Q: The target is a PID domain-containing protein from Rhabditida, possibly just one domain of it: MQSSLLACNVAYIGSVDCESLTGSECVRRAVARTVEDTQRGLSRPVSVHFKVSSQGVTLTDNTRKVFFRRHFPVNTVIFAGMDPADRKFDNYCVIGFHDSCVRNARLFAIVARKPSSMENACHVFAEFEPEQPASAVVNFINKVLFANRRS

The starting design is a 66-residue minibinder: MPNVFAMTRKELEDYLYDIAQPILDEIRAEEEARNGSSDGYGNPSPEHVKAAREIVERLVELIMAQ

The predicted pose of the binder on its target:
């Protein structure tokens, strides 16, 4: 068992190609695009189990209807942050939350290098569990995945 | 080798989905290569996800019936 581990359920909103971008501008753009797509009915968020450990980030689709599992190795995760525009994800139904809609949720994202590529993608999420707000998830990622990269 | 007949339903589901995962990943990668998708994190096609899930669900039912 890992000595540092965070696991919680969140809504997975979507992913966008960021080319070479990272940081808060990449997050801002990705949140804007994924929220717009959701509002327009072009995509529907799905309930995922979000696990962070020293090995990286693992997403599991709680429904198994959209995908099964995705793993982002620690060396590919470049950035994690809150939506700089502090948008709220409100009144959208999420696949796998028992037909409940997420209300007034904050958004966060991770930026990761794509497999076999020099380019990045940004993956956008909304908080769901009161005990694990988006800021706590982002803080944990920064503590566990990024704190020891300056050697 | 784990004893699948001693697993809870949840443990068995997780185990079988972990076995299925790389197969679904390979199918998605082949589709991306043919269709020109570039992001590497796209969803598998709905029909392949459904087929894989149905196989796992059937295996779970067969094993749990023992």
């Amino acid at each position: 068992m890992q000595s540092s581990l965070l696991a919680c359920n969140v809504a997975y909103i979507g992913s966008v190609d960021c080319e070479s971008l990272t940081g808060s501008e990449c997050v801002r753009r990705a949140v804007a695009r994924t929220v717009e797509d959701t509002q327009r009915g072009l995509s529907r968020p799905v309930s995922v189990h979000f696990k962070v450990s020293s090995q990286g980030v693992t997403l599991t689709d709680n429904t198994r209807k959209v995908f099964f599992r995705r793993h982002f190795p620690v060396n590919t995760v470049i950035f994690a942050g809150m939506d700089p525009a502090d948008r709220k994800f409100d009144n959208y139904c999420v696949i796998g939350f028992h037909d409940s809609c997420v209300r007034n949720a904050r958004l966060f994202a991770i930026v990761a290098r794509k497999p076999s590529s020099m380019e990045n993608a940004c993956h956008v999420f909304a908080e769901f569990e009161p005990e694990q707000p988006a800021s706590a998830v982002v803080n944990f990622i920064n503590k566990v995945l990024f704190a020891n990269r300056r050697s | 080798m784990p004893n699948v007949f001693a697993m809870t339903r949840k443990e068995l589901e997780d185990y079988l989905y972990d076995i299925a995962q790389p197969i679904l990943d390979e199918i998605r990668a082949e589709e991306e290569a043919r269709n020109g998708s570039s992001d590497g994190y796209g969803n598998p096609s709905p029909e392949h996800v459904k087929a894989a899930r149905e196989i796992v669900e059937r295996l779970v039912e067969l094993i749990m019936a023992q």

How does it sit on the target?

A: Every structure and binding outcome here is a computed prediction, not an assay result. Two binder helices and their connecting loop lie against the target's stretch from Arg64 to Arg70. The binder's Tyr17, Ala20, Leu24 and Ala52 gather around the target's Phe68, while its Asp14 and Asp18 form salt bridges with the target's Arg64 and Arg69, respectively. From the loop, binder Tyr41 reaches a patch that includes target Lys114, Ala121 and His123. This design is the initial reference, against which a mutant is judged.

Q: Arg53, in the binder's second helix, rests against the target's Arg64 and hydrogen-bonds to its backbone. What does p.Arg53Trp do?

A: Predicted binding is reduced, and the mutant has no reliable placement on the target. A rigid indole probably cannot reach that backbone the way arginine's long, flexible side chain does.

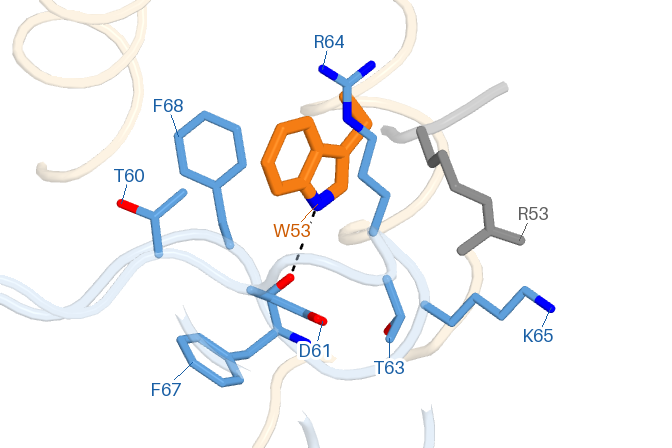
The p.Arg53Trp substitution near target Arg64, Lys65 and Phe68, with the old side chain gray, the new one orange and the target's residues blue. Throughout, dashed lines are the polar contacts of just the one model drawn; the description keeps to bonds found in a majority of the models.

Q: In the first helix, Gln21 touches the target's Arg69 and hydrogen-bonds to its backbone. What about p.Gln21Asp?

A: It reduces predicted binding, leaving the binding mode uncertain. An acid might seem a good match for arginine, but the bond here is to the backbone. Aspartate is shorter and lacks the amide donor, so it probably cannot keep that bond.

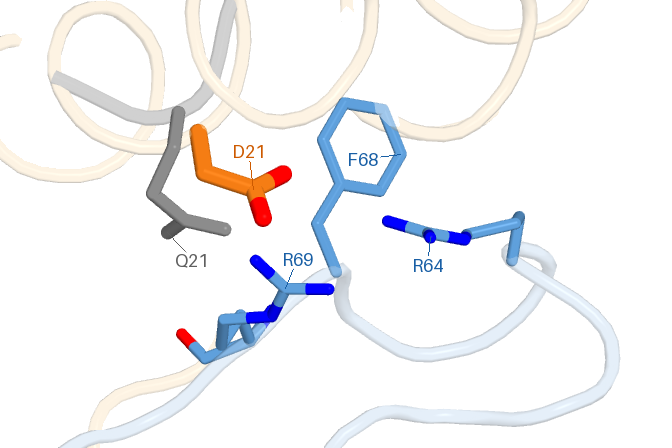
The p.Gln21Asp mutant laid onto the reference pose, with target Arg64, Phe68 and Arg69.

Q: Tyr41 contacts the target's Phe72, Lys114, Pro115, Ala121 and His123, and its backbone bonds to Arg70. Val49, in the second helix, lies against target Lys65 and Val66. What if p.Tyr41Asp and p.Val49Trp come together?

A: Predicted binding is reduced, with no dependable pose. Aspartate would cover far less surface than the tyrosine ring, and tryptophan could crowd valine's site, but this pair cannot separate the two effects.

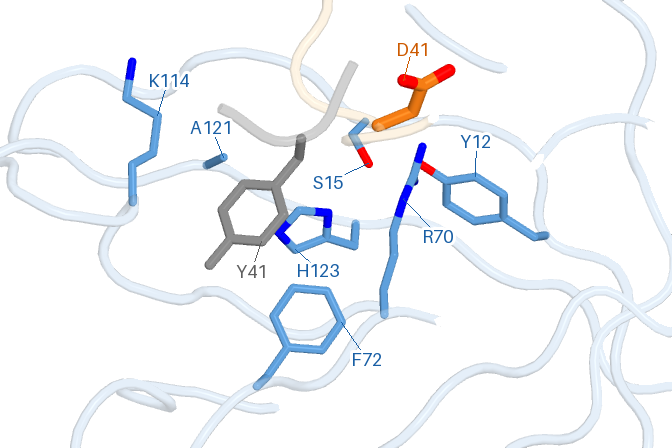
The p.Tyr41Asp substitution laid onto the reference pose, with target Arg70, Phe72, Lys114, Ala121 and His123.

Q: And p.Val49Trp alone, at that contact with the target's Lys65 and Val66?

A: Again predicted binding is reduced and the placement is unclear. The space beside this target loop seems to suit a compact side chain. Since tryptophan is enough to do harm, the previous mutant says little about Tyr41.

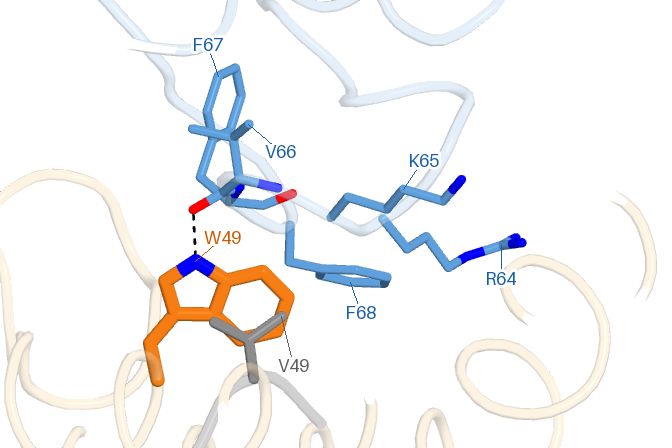
A close-up of p.Val49Trp beside target Lys65, Val66 and Phe68.

Q: Leu24, in the first helix, leans on the target's Phe68. How does p.Leu24Gln fare?

A: The mutant has reduced predicted binding and no convincing pose. Glutamine is similar in size but polar, and likely makes a poorer cover for a hydrophobic ring.

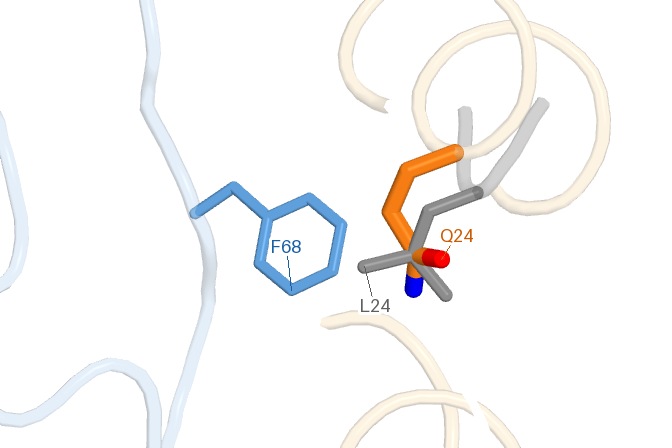
The p.Leu24Gln substitution next to target Phe68.

Q: Tyr17, also in that helix, lies against the target's Arg64 and Phe68, and Gln21 bonds to the backbone of its Arg69. What comes of p.Tyr17Gln with p.Gln21Ile?

A: Together they reduce predicted binding, and the complex is poorly defined. One removes an aromatic face, and the other leaves a side chain that cannot hydrogen-bond. Either could be responsible.

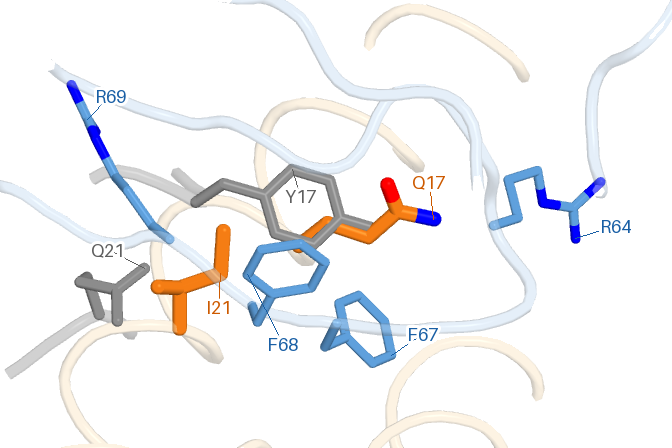
The p.Tyr17Gln and p.Gln21Ile substitutions with target Arg64, Phe68 and Arg69.

Q: The binder's loop residue Ser38 only grazes the target's Asp17 and Lys114, while Ala52, in the second helix, touches its Phe68. What about p.Ser38Thr plus p.Ala52Thr?

A: Predicted binding is reduced, with no trustworthy placement. Threonine at 52 would bring a branched, partly polar group against the ring and suits a helix less well, though the loop substitution may also contribute.

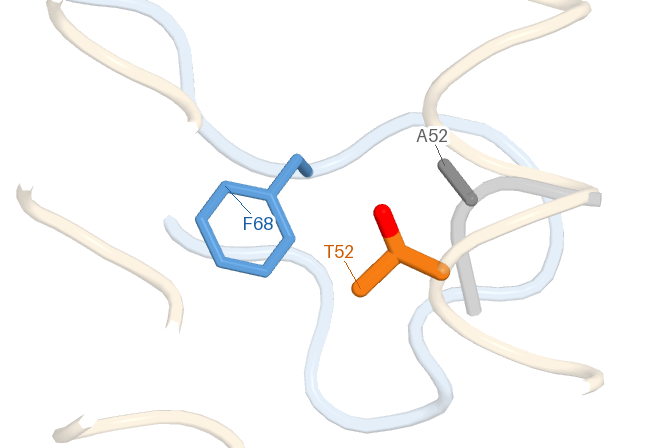
A close-up of p.Ala52Thr beside target Phe68.

Q: Tyr17 meets the target's Arg64 and Phe68, and Ala20, one turn along, also touches Phe68. What happens with p.Tyr17Val and p.Ala20Val?

A: The pair reduces predicted binding, and no clear pose emerges. Both new residues are hydrophobic, so shape may be the issue: valine offers less surface than tyrosine and needs more room than alanine. Their separate effects are unknown.

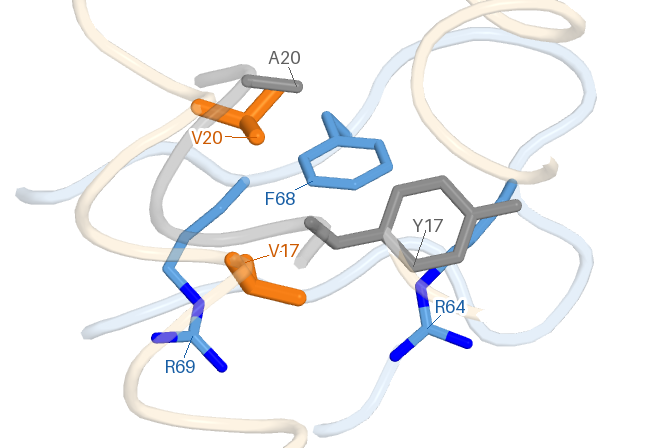
The p.Tyr17Val and p.Ala20Val substitutions with target Arg64, Phe68 and Arg69.

Q: Back at Arg53, with its hydrogen bond to the backbone of target Arg64, what does p.Arg53Tyr give?

A: Reduced predicted binding, without a reliable pose. Tyrosine can donate a hydrogen bond, as tryptophan can, but both hold the donor on a stiff ring. Arginine's flexibility or charge may be what matters.

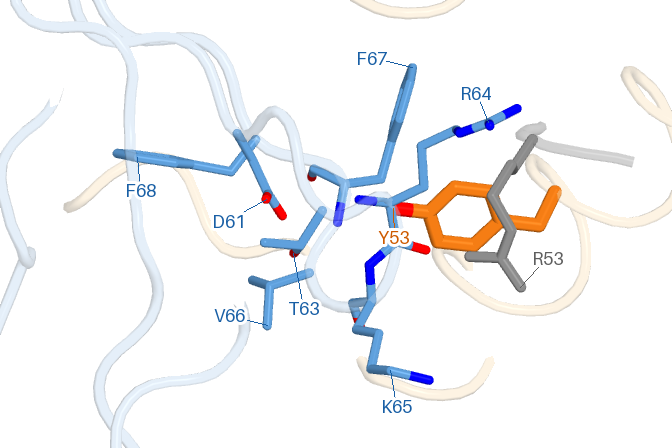
The p.Arg53Tyr substitution near target Asp61, Arg64, Lys65 and Phe68.

Q: Tyr17 and Ala52 reach the target's Phe68 from different helices, and Tyr17 also touches its Arg64. What about p.Tyr17Met with p.Ala52Trp?

A: Predicted binding is reduced, and the binder's position is uncertain. Methionine lacks tyrosine's flat face, and tryptophan may overfill alanine's space. Neither can be singled out.

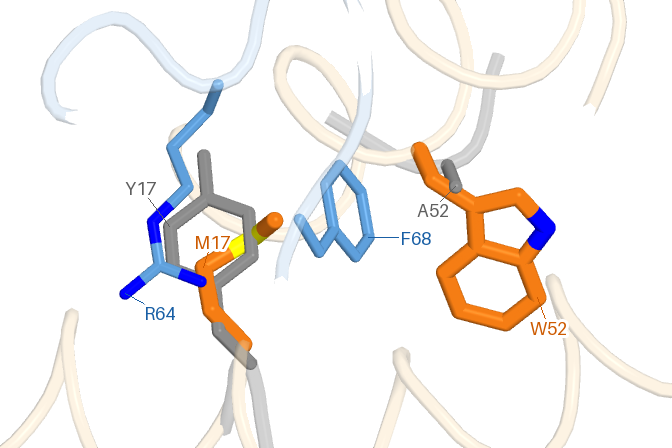
The p.Tyr17Met and p.Ala52Trp mutant laid onto the reference pose, with target Arg64 and Phe68.

Q: Thr8, in a binder loop, has no consistent target contact. Asn43, in the connecting loop, touches the target's Val66 and hydrogen-bonds to its Arg70. What do p.Thr8Asn and p.Asn43Pro do?

A: Predicted binding is greatly improved, and this mutant becomes the reference. Asn8 makes no lasting contact either, and Pro43 keeps the contact with Val66 but gives up the bond to Arg70.

Elsewhere, binder Glu13 gains a salt bridge with target Arg64, while Asp14 loses its own and moves against target Arg69. Asp18 gains a hydrogen bond to target His71, and Tyr41 leaves target Phe72. Proline may stiffen the loop in a favorable shape, but neither substitution appears alone, so the credit belongs to the pair.

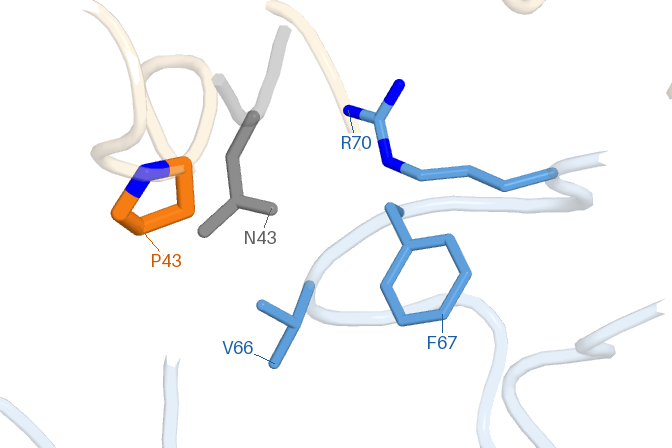
A close-up of p.Asn43Pro with target Val66, Phe67 and Arg70.

Q: Arg28, in the first helix, has no persistent contact with the target. What is the effect of p.Arg28Lys?

A: It improves predicted binding, and the reference now carries it along with Asn8 and Pro43. Lys28 keeps the positive charge and likewise makes no regular target contact, so the contacts do not explain the gain.

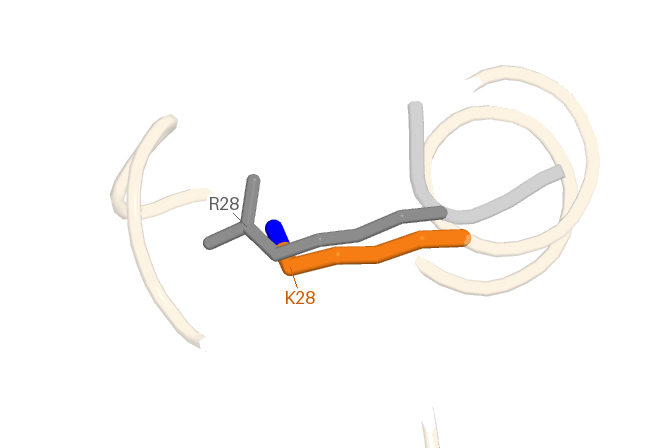
A close-up of p.Arg28Lys, with no target residue near enough to be drawn.

Q: In this reference, Asp14 forms a salt bridge with the target's Arg69, and Val49 touches its Lys65, Val66 and Phe68. What about p.Asp14Phe with p.Val49Arg?

A: Predicted binding is sharply reduced, with no credible pose. Phenylalanine cannot form the salt bridge, and arginine brings length and positive charge close to the target's Lys65. Both are plausible causes.

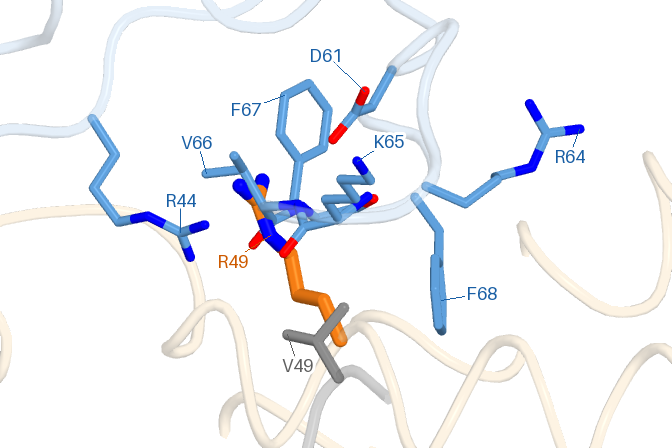
The p.Val49Arg substitution laid onto the reference pose, with target Arg64, Lys65, Val66 and Phe68.

Q: What does p.Val49Gln do alone, at the same contact with target Lys65, Val66 and Phe68?

A: It greatly reduces predicted binding. The binder shifts, and Gln49 retains only the contact with Val66. Binder Asp14 trades its salt bridge with target Arg69 for one with Arg64, Tyr17 leaves target Phe68, and both Tyr17 and Ala20 meet target Phe67. Taken with tryptophan and arginine, this suggests that a compact hydrophobic residue at 49 helps seat the whole binder.

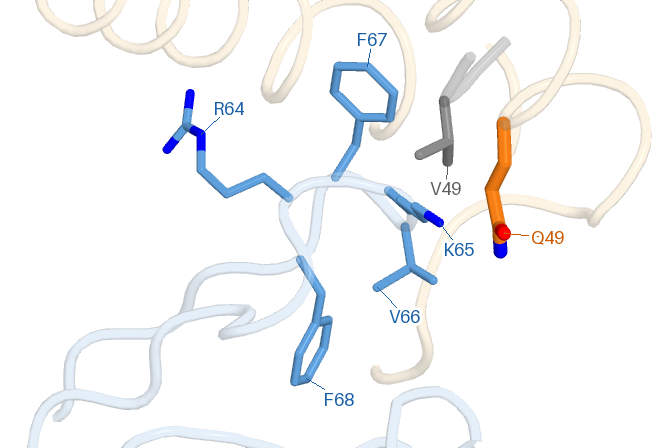
The p.Val49Gln substitution beside target Lys65, Val66, Phe67 and Phe68.

Q: The reference's Asp25, in the first helix, makes a salt bridge with the target's Arg70. How does p.Asp25Trp compare?

A: Predicted binding is much reduced, and the pose is unresolved. Tryptophan can stack against arginine in principle, but here that apparently does not replace the charge pairing, and its bulk may also interfere.

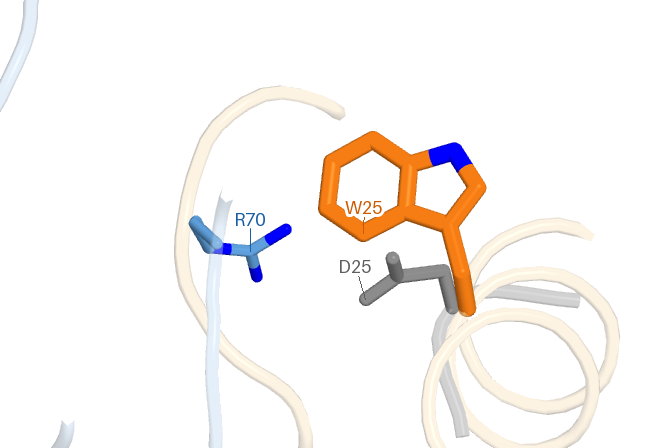
The p.Asp25Trp mutant laid onto the reference pose, with target Arg70.

Q: Asp14 pairs with the target's Arg69, while Arg53 bonds to the backbone of its Arg64 and now also touches its Phe68. What comes of p.Asp14Trp with p.Arg53Tyr?

A: Predicted binding is strongly reduced, with no secure placement. Tyrosine at 53 is already unfavorable in the starting design, so the cost of losing Asp14's charge cannot be read from this mutant.

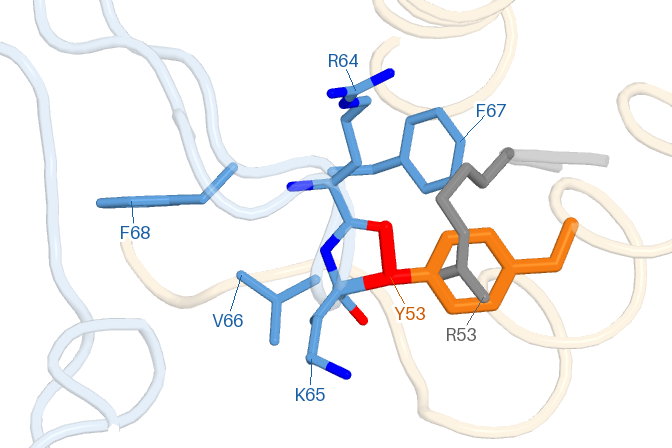
A close-up of p.Arg53Tyr with target Arg64, Lys65 and Phe68.

Q: In the first helix, Glu13 now only brushes the target's Arg64. Asp18 lies against target Arg69 and His71, with a salt bridge to the former and a hydrogen bond to the latter. What about p.Glu13His and p.Asp18Ser?

A: They reduce predicted binding by a large margin and leave the pose in doubt. Both remove negative charge facing a basic surface. Asp18 has more to lose, though the pair cannot establish which matters.

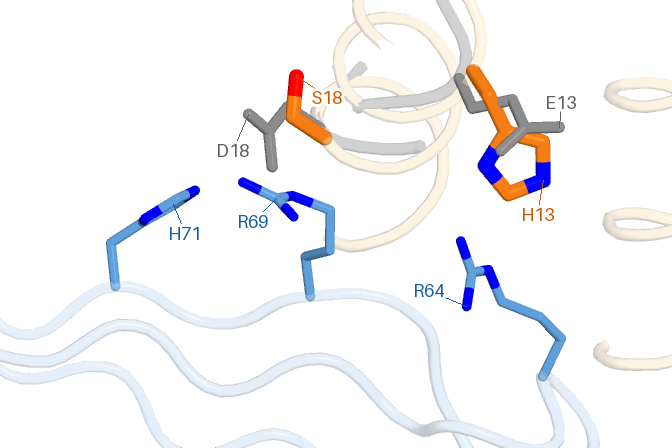
The p.Glu13His and p.Asp18Ser mutant laid onto the reference pose, with target Arg64, Arg69 and His71.

Q: And p.Asp18Ser by itself, at that link to the target's Arg69 and His71?

A: Predicted binding is greatly reduced here too, again without a dependable pose, so this substitution suffices for a large loss. Serine is neutral and shorter, and probably cannot engage both partners as a carboxylate does.

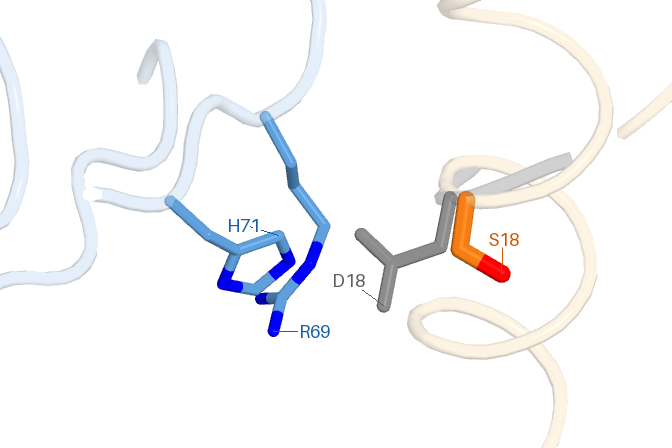
The p.Asp18Ser mutant laid onto the reference pose, with target Arg69 and His71.

Q: Which design is best overall?

A: The one carrying p.Thr8Asn, p.Arg28Lys and p.Asn43Pro. Its predicted binding is greatly improved over the start, and its interface is modelled with confidence.

Its sequence is: MPNVFAMNRKELEDYLYDIAQPILDEIKAEEEARNGSSDGYGPPSPEHVKAAREIVERLVELIMAQ

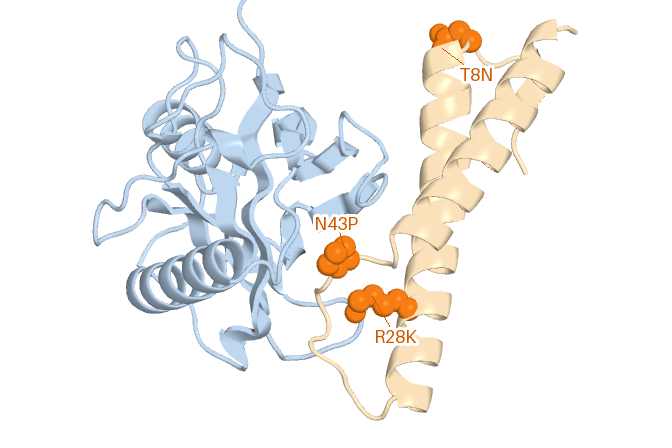
The whole final complex, with the target pale blue, the binder pale orange and the side chains that differ from the start as orange spheres.

Q: What does this target want from a binder?

A: The predictions favor a close-fitting, largely hydrophobic cradle for the target's Phe68, built from binder Tyr17, Ala20, Leu24, Val49 and Ala52. Single substitutions support a nonpolar residue at 24 and a compact one at 49. The case for a ring at 17 and small residues at 20 and 52 rests on paired substitutions.

Beside that cradle, they favor acids facing the target's basic residues: Asp18 for Arg69 and His71, Asp25 for Arg70 and, less directly tested, Asp14 for Arg69. Long polar side chains reach the target's backbone, with Gln21 bonding to Phe68 and Arg69, and Arg53 to Arg64.

In the binder's loop, Tyr41 covers the target's Ser15, Asp17, Lys114, Ala121 and His123, though its contribution is not isolated. Pro43 sits on target Val66 and is favored in combination with Asn8, while the preference for Lys28 remains unexplained.

The predictions argue against neutralizing the interface aspartates, shortening Gln21, placing an aromatic ring at 53, or adding bulk or polarity around the target's Phe68.